Binder design against a GH84 domain-containing protein from Protostomia

A tryptophan on one of the target's strands is the landmark of this site, which also takes in a second strand and a loop bearing two adjacent aspartates. The target is a GH84 domain-containing protein from Protostomia, possibly just one domain of it, and the binder is a 78-residue minibinder. All structures, and all verdicts on whether a mutation helps, hurts or leaves binding alone, are computed rather than measured.

Target sequence: MYSVEEAEHLTGLIEAAESNNVSLVYAISPGIDLTYSSAKDVALLKKKLEQVATFGCKSFAILFDDIEIDMCEADKGVFQSFADAQVSVTNEVYQHLKEPAKFFFCPTEYCATRAIPDVATSGYLNTIGSRLLPGIDIMWTGPKVISKKITIKSIQEITEVLRRPPLIWDNMSGY

Starting binder: MLDLEELRKKAKEKLGDDFEADLLIDLGKKRATVIVKKKIEDDKIEISKAFPVKLEDLDVSIDKKKVDEGLFDLDEER

Structure prediction before any mutation:
């Protein structure tokens, strides 16, 4: 939970962004610290996002781009895959926040070189595309972590798997 | 300091009036990104660019680690 001073700073930033027609999207990375099957852990996540909503924030994101380890044993007993766990928590949070107009999801397989075995046949990406609620935008960086060029064909391929157009989150650097 | 008004003016020059800009903030991972988006073809196609932003330019101080990135020009090669 944020302190009074932290809450005032974040509220001020939200207001400044809105005054300039910029949507502030509050992102959280649950990482390995979340037990996805724990109602208590999910409730704590919801409470943090609710607090940020009381600051005037209307847009949220859940990012899984930094996860490289397996589910904990408790989650393996509940979920068939990490994709199922991530979708379960994300859908629950999204619905809890009353389906905000802007809600982003960053997959662990966020680019073609990270898709296993490839984009078209990734069980992870196919589970995300089929089970993630359609109002949630799925972030994608293209062929690589940092992509210099993203073709129409590659966008069509990932769109078919995700069952929605991707939100391109290409972290451009070095110009 | 990040100048959101200047950012929007530059985006308007490149994309016109029909674009959206998001400021994505991940305080836990001490990163921030500006995403500029435009939908075309009756909302079937979305064009977007993302630019890293330094957290200190946002005047938010929560156990942050300096993000060594600046704003990029929205004028990209086709």
């Amino acid at each position: 939970m944020y302190s009074v001073e932290e809450a005032e700073h974040l509220t001020g930033l939200i207001e400044a962004a809105e005054s300039n027609n910029v949507s502030l999207v509050y992102a959280i990375s649950p990482g390995i610290d979340l037990t996805y099957s724990s109602a208590k852990d999910v409730a704590l996540l919801k409470k943090k996002l609710e607090q940020v909503a009381t600051f005037g924030c209307k847009s949220f994101a859940i990012l899984f781009d930094d996860i490289e380890i397996d589910m904990c044993e408790a989650d393996k007993g509940v979920f068939q895959s990490f994709a199922d766990a991530q979708v379960s928590v994300t859908n629950e949070v999204y619905q809890h926040l009353k389906e905000p107009a802007k809600f982003f999801f960053c997959p662990t397989e966020y680019c073609a070189t990270r898709a296993i075995p490839d984009v078209a046949t990734s069980g992870y990406l196919n589970t995300i595309g089929s089970r993630l609620l359609p109002g949630i935008d799925i972030m994608w960086t293209g062929p690589k972590v940092i992509s210099k060029k993203i073709t129409i064909k590659s966008i069509q391929e990932i769109t078919e798997v995700l069952r929605r157009p991707p939100l391109i989150w290409d972290n451009m650097s070095g110009y | 300091m990040l100048d959101l008004e200047e950012l929007r003016k530059k985006a308007k020059e490149k994309l016109g009036d029909d674009f959206e800009a998001d400021l994505l903030i991940d305080l836990g991972k001490k990163r921030a990104t500006v995403i500029v988006k435009k939908k075309i073809e009756d909302d079937k196609i979305e064009i977007s660019k993302a630019f890293p932003v330094k957290l200190e330019d946002l005047d938010v101080s929560i156990d942050k680690k300096k993000v060594d990135e600046g704003l990029f020009d929205l004028d990209e090669e086709r």

At the outset, the binder's first strand pairs with the target backbone at Ser23, Val25 and Ala27, while binder Ile35 and Ala50 rest against the tryptophan, target Trp169. Each variant is built on and compared with the working design, the best one so far.

The variant Arg8→Thr/Asp26→Trp/Phe72→Leu is predicted to impair binding. It yields no reliable pose, so its contacts cannot be read. In the starting binder, Arg8 hydrogen-bonds to the backbone of target Asn20 and Asn21, Asp26 hydrogen-bonds to target Ser29, and Phe72 has no lasting contact. A short threonine and a bulky tryptophan may be unable to keep those bonds, but no single mutation can be blamed.

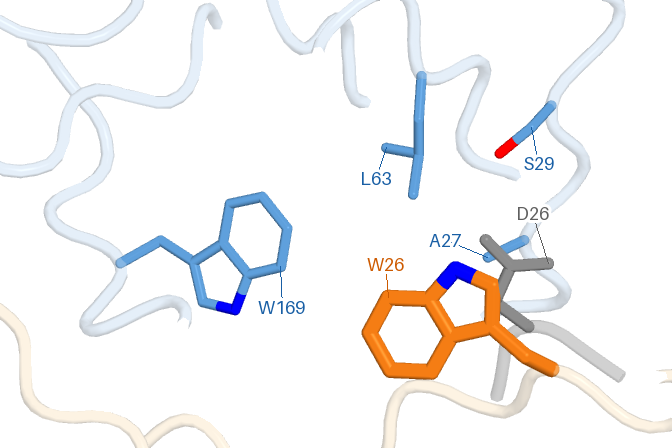
Binder Asp26→Trp near target Ala27, Ser29, Leu63 and Trp169, with the old side chain in gray, the new one in orange and target residues in blue. Dashes in these pictures mark polar contacts in a single prediction; the text counts only contacts that most of the models share.

With Ile35→Tyr alone, the modelled interaction gets weaker. The tyrosine packs on target Trp169, as isoleucine does, and adds a hydrogen bond to it. However, the pose shifts and binder Ala50 loses Trp169, despite new contacts with target Leu10 and Asp170. The larger ring may be hard to accommodate among its present neighbours. The starting binder remains the working design.

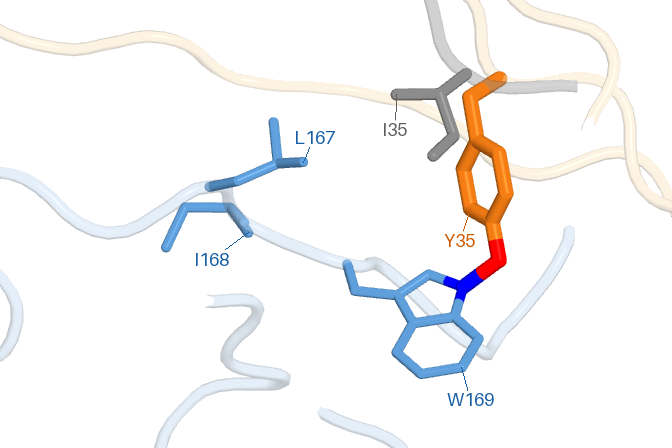
Binder Ile35→Tyr beside target Leu167, Ile168 and Trp169.

Asp22→Phe/Asp26→Glu/Ser48→Val also weakens predicted binding, and the complex cannot be placed with confidence. Phenylalanine cannot form the salt bridge from binder Asp22 to target Lys102, and valine lacks the hydroxyl with which binder Ser48 can bond to the backbone of target Ile168. Glutamate keeps the charge at binder position 26 but lengthens its reach. Any of these could account for the result.

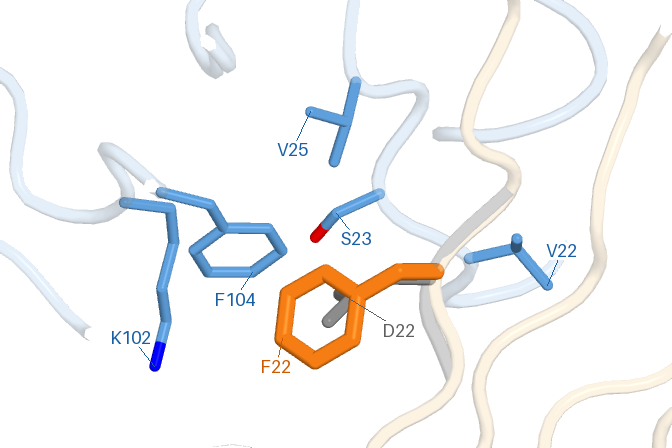
Binder Asp22→Phe with target Val25, Lys102 and Phe104.

Lys29→Arg/Leu55→Ile/Leu58→Gly is predicted to improve binding and becomes the working design. Where the binder's lysine pairs only with target Asp66, arginine bridges both Asp65 and Asp66 and hydrogen-bonds to target Ser29. Its broad guanidinium group plausibly suits this acidic loop. Binder Ile55 takes up packing on target Leu13 as position 58 largely lets go, and new contacts form with target Ile155, Asp170 and Ser173. The three mutations share the credit.

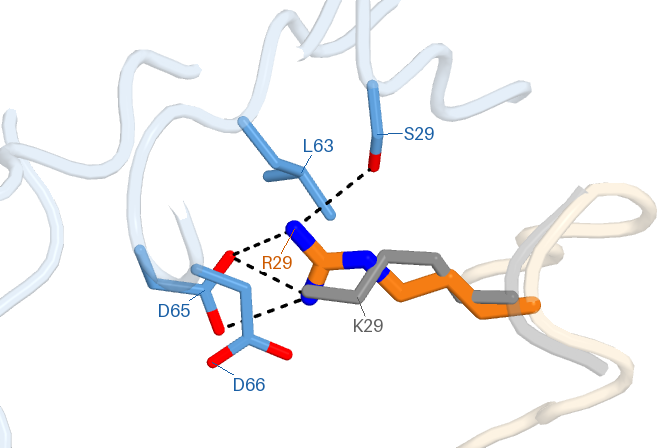
Binder Lys29→Arg with target Ser29, Leu63, Asp65 and Asp66.

Under Glu5→Ser/Gly58→Val/Val60→Ser, the modelled interaction weakens, and the variant is set aside. Valine at binder position 58 restores packing on target Leu13, while the two serines give up only marginal contacts. Elsewhere, binder Leu23 loses target Leu24, and binder Ile45 loses target Ile152 and Ile155. These hydrophobic losses may outweigh the local gain.

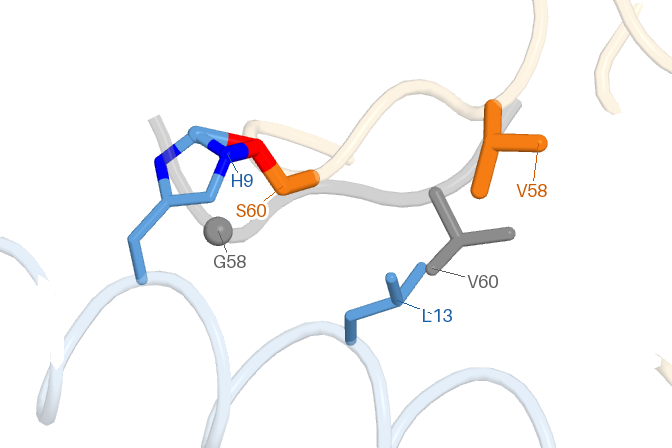
Binder Gly58→Val/Val60→Ser near target His9 and Leu13, with the old binder laid onto the new pose.

Leu4→Phe/Ile25→Asn/Ile35→Met is predicted to impair binding severely, leaving no dependable pose. In the working design, Leu4 lies against target Ala17 and Asn20, and Ile25 packs on target Leu24 while pairing with the target backbone. Ile35 only grazes the target. A polar asparagine in the hydrophobic strand pairing is a reasonable suspect, though it is not tested alone.

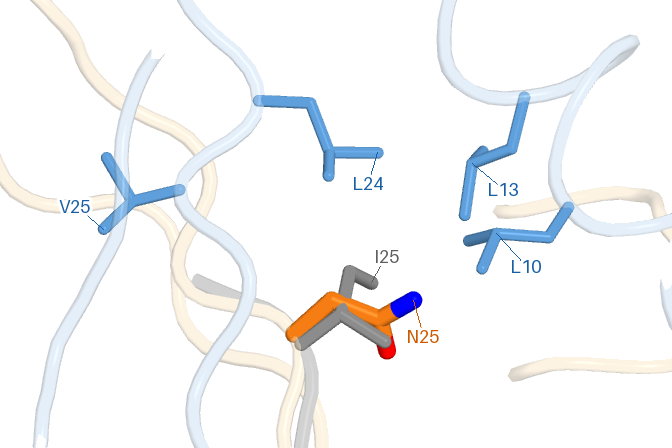
Binder Ile25→Asn among target Leu10, Leu13, Leu24 and Val25.

The single mutation Ala21→Ile strengthens the modelled interaction and is carried forward. Both side chains pack on target Val22, and the backbone bond to target Ser23 stays, while binder Arg8 loses its contacts with target Asn21 and Val22. The contacts alone do not explain the gain. Isoleucine may cover the valine more fully, and its branched shape generally favors a strand.

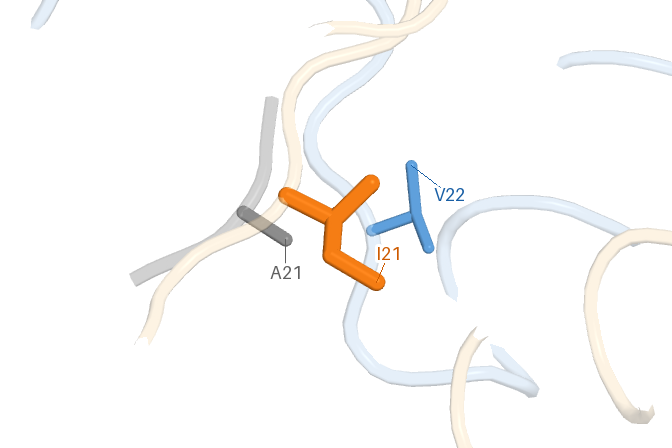
Binder Ala21→Ile next to target Val22.

Predicted binding falls with Leu24→Arg/Ile47→Val, so neither mutation is kept. The binder's arginine packs on the same target residues as the leucine it replaces, Val25, Ala27 and Trp169, and Val47 just brushes target Ile168. Binder Glu46 gains target Leu167, while binder Leu4 loses target Ala17. One likely cost is placing a charge on a nonpolar patch.

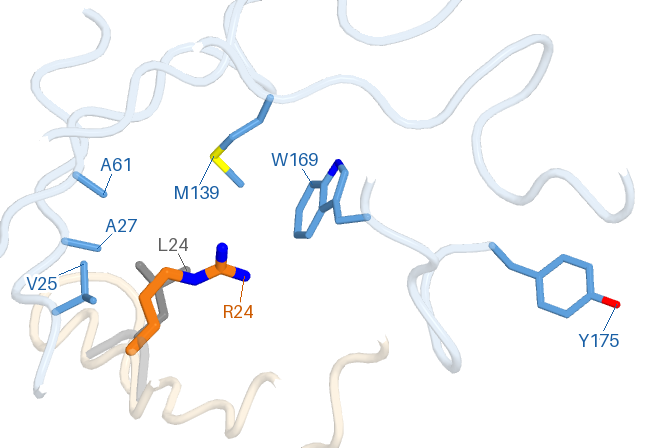
Binder Leu24→Arg with target Val25, Ala27, Met139 and Trp169.

Asp22→Met/Arg29→Thr/Ser48→Asn likewise gives a weaker modelled interaction. Methionine packs on target Lys102 and Phe104 but forfeits the salt bridge. Threonine hardly reaches target Ser29 and loses the ion pair with target Asp66, whereas asparagine preserves the hydrogen bond to target Ile168. The two missing salt bridges are the simplest explanation, and the working design stands.

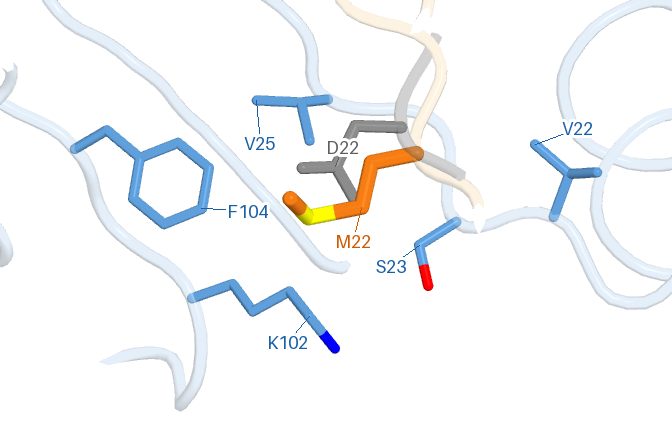
Binder Asp22→Met with target Val25, Lys102 and Phe104.

Lys66→Ile leaves predicted binding essentially unchanged and is not adopted here. The lysine, on the binder's second helix, has no lasting contact with the target. Isoleucine packs on target Gly174, but this small contact seems to add little.

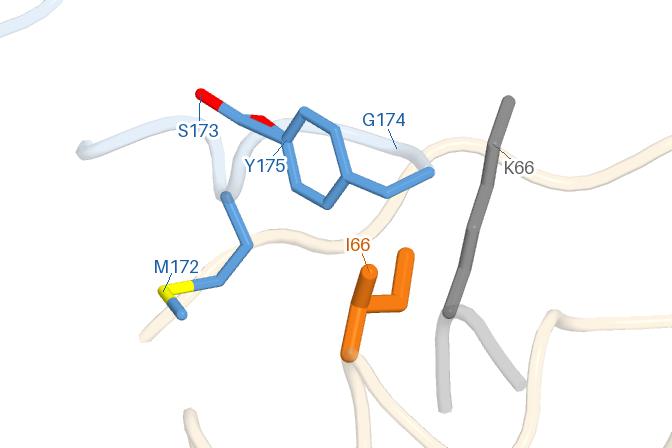
Binder Lys66→Ile beside target Met172, Ser173, Gly174 and Tyr175.

With Ile21→Ala/Asp22→Ser/Gly58→Asp, the modelled interaction gets much weaker. Alanine undoes the earlier gain beside target Val22, serine reduces the salt bridge with target Lys102 to a hydrogen bond, and aspartate makes no stable contact. The pose shifts, and the binder loses packing on target Leu13 and Leu24. Weakening two adjacent positions on the pairing strand may explain the size of the drop.

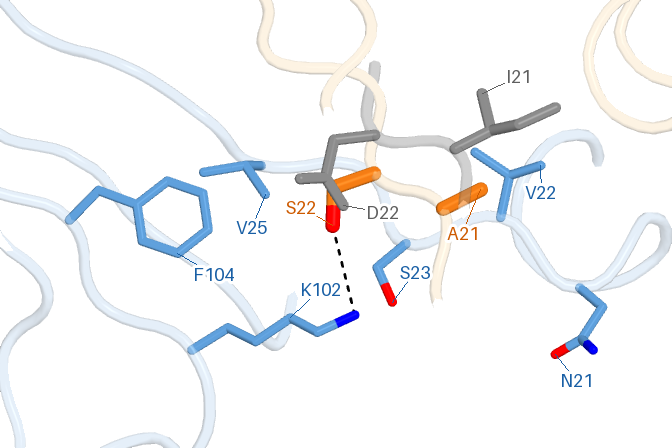
Binder Ile21→Ala/Asp22→Ser with target Val22, Ser23, Val25, Lys102 and Phe104.

Arg8→Phe/Lys14→Tyr/Lys66→Ile improves predicted binding, and all three mutations enter the working design. Phenylalanine trades the arginine's hydrogen bond to target Asn20 for packing on target Asn21. Binder Tyr14 stays clear of the target, and binder Ile66 only skims target Met172. Farther away, binder Ala50 gains backbone bonds to target Asp170 and Met172 and packs on target Asn171, which may be the real benefit. Since Lys66→Ile is neutral alone, the other mutations or the combination probably matter.

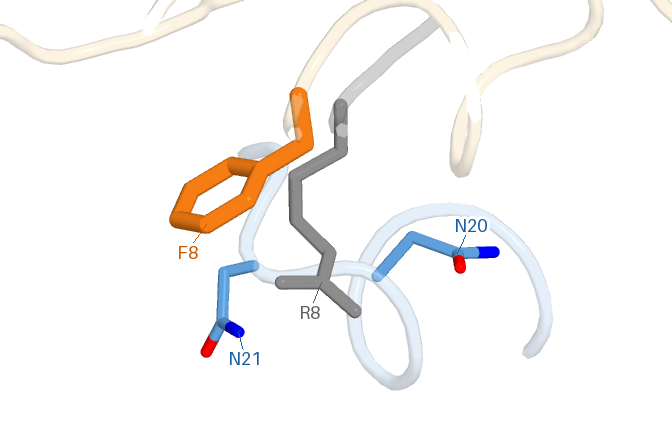
Binder Arg8→Phe near target Asn20 and Asn21.

For Arg29→Asn/Glu41→Ile/Gly58→Phe, the prediction is a large loss of binding. Asparagine drops the salt bridge to target Asp66, and isoleucine loses the glutamate's packing on target Ile152. Phenylalanine finds target Glu6, His9 and Leu10, but binder Leu4, Phe8 and Asp22 each lose a packing contact. The ring may pull the binder toward that target helix at the expense of its other contacts. The working design is retained.

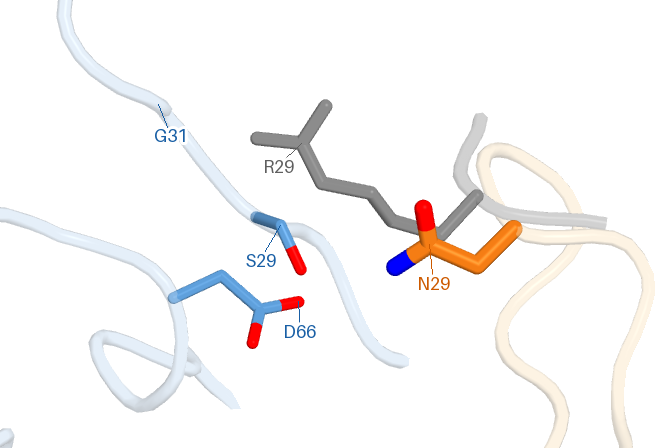
Binder Arg29→Asn with target Ser29, Gly31 and Asp66.

Ile35→Tyr/Ser48→Ala makes the modelled interaction stronger and is carried forward. Tyrosine now spans target Met139 and Trp169. Alanine gives up the serine hydroxyl, but packs on Trp169 and makes backbone bonds to target Ile168 and Asp170, and binder Glu46 extends this pairing. A few contacts disappear, including the salt bridge from binder Arg31 to target Asp65. The same tyrosine hurts predicted binding in the starting binder, so context appears to matter. The smaller alanine may make room for it, although alanine could supply the gain itself and the intervening mutations may contribute.

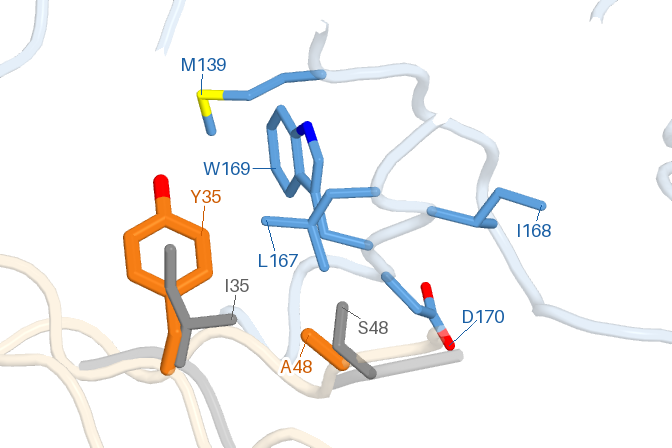
Binder Ile35→Tyr/Ser48→Ala with target Met139, Leu167, Ile168, Trp169 and Asp170.

The modelled interaction holds about level with Leu23→Met/Glu41→Lys/Lys44→Ser, which is not taken forward. Methionine keeps the backbone bonds to target Ser23 and Val25, lysine packs on target Ile152 as glutamate does, and binder position 44 still only grazes target Pro165. These contacts seem to depend little on the exact side chain.

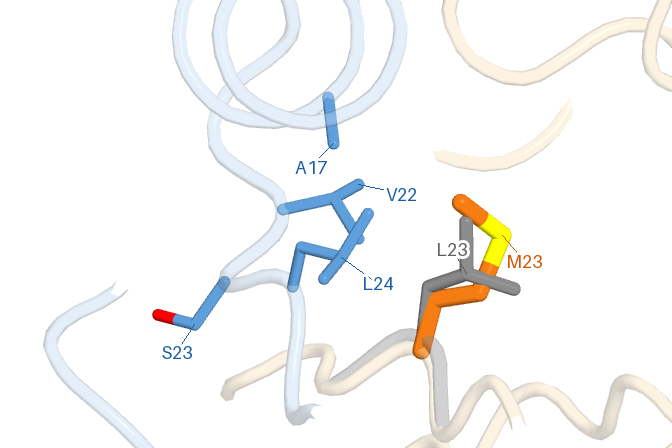
Binder Leu23→Met with target Ala17, Val22, Ser23 and Leu24.

Tyr35→Phe makes no appreciable difference to predicted binding, so tyrosine stays. Both rings pack on target Met139 and Trp169, which suggests that the hydroxyl is dispensable in this setting.

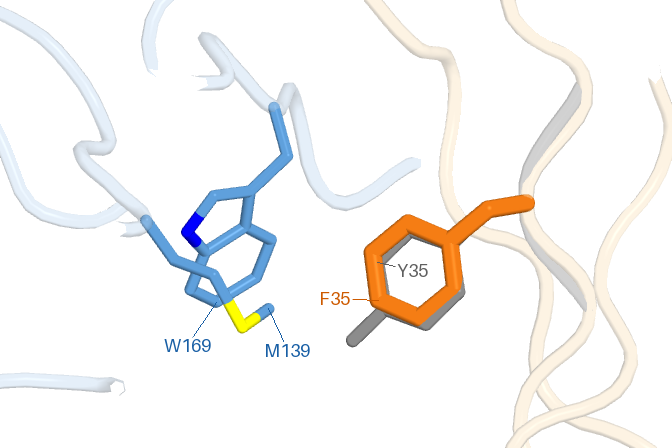
Binder Tyr35→Phe against target Met139 and Trp169.

The best design overall carries Arg8→Phe/Lys14→Tyr/Ala21→Ile/Lys29→Arg/Ile35→Tyr/Ser48→Ala/Leu55→Ile/Leu58→Gly/Lys66→Ile. It is predicted to bind far better than the starting binder, with a confidently modelled interface.

Final binder: MLDLEELFKKAKEYLGDDFEIDLLIDLGRKRATVYVKKKIEDDKIEIAKAFPVKIEDGDVSIDKKIVDEGLFDLDEER

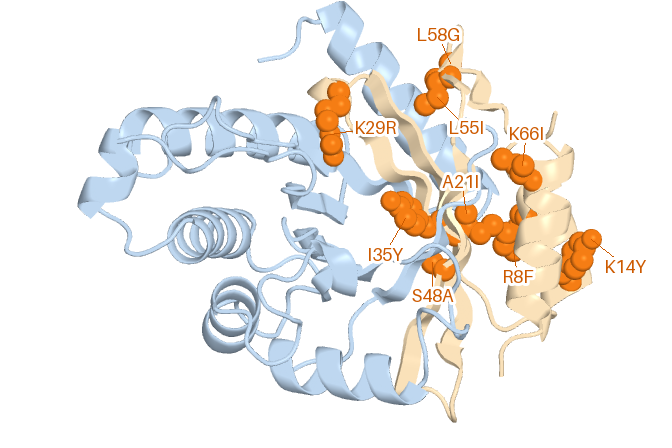
The whole final complex, with the target in pale blue, the binder in pale orange and side chains that differ from the start as orange spheres.

The predictions favor a binder that pairs with two stretches of target backbone: binder residues 21 to 25 along target Ser23 to Ala27, and binder residues 46 to 50 along target Ile168 to Met172. The first pairing is best served by hydrophobic side chains at binder positions 21, 24 and 25, with the clearest evidence for Ile21. Around target Trp169, the preferred arrangement is tyrosine or phenylalanine at binder position 35 together with small alanines at 48 and 50. Complementary charges complete the interface, with binder Asp22 facing target Lys102, binder Arg29 facing target Asp65 and Asp66, and binder Lys49 facing target Asp170.

The predictions argue against removing the charges at binder positions 22 and 29, putting polar side chains at 24 or 25, or replacing Asp26 or Gly58, though these warnings all come from variants with several mutations. They also caution against adding tyrosine at binder position 35 without regard to its neighbours, since a new local contact can cost more elsewhere than it gains.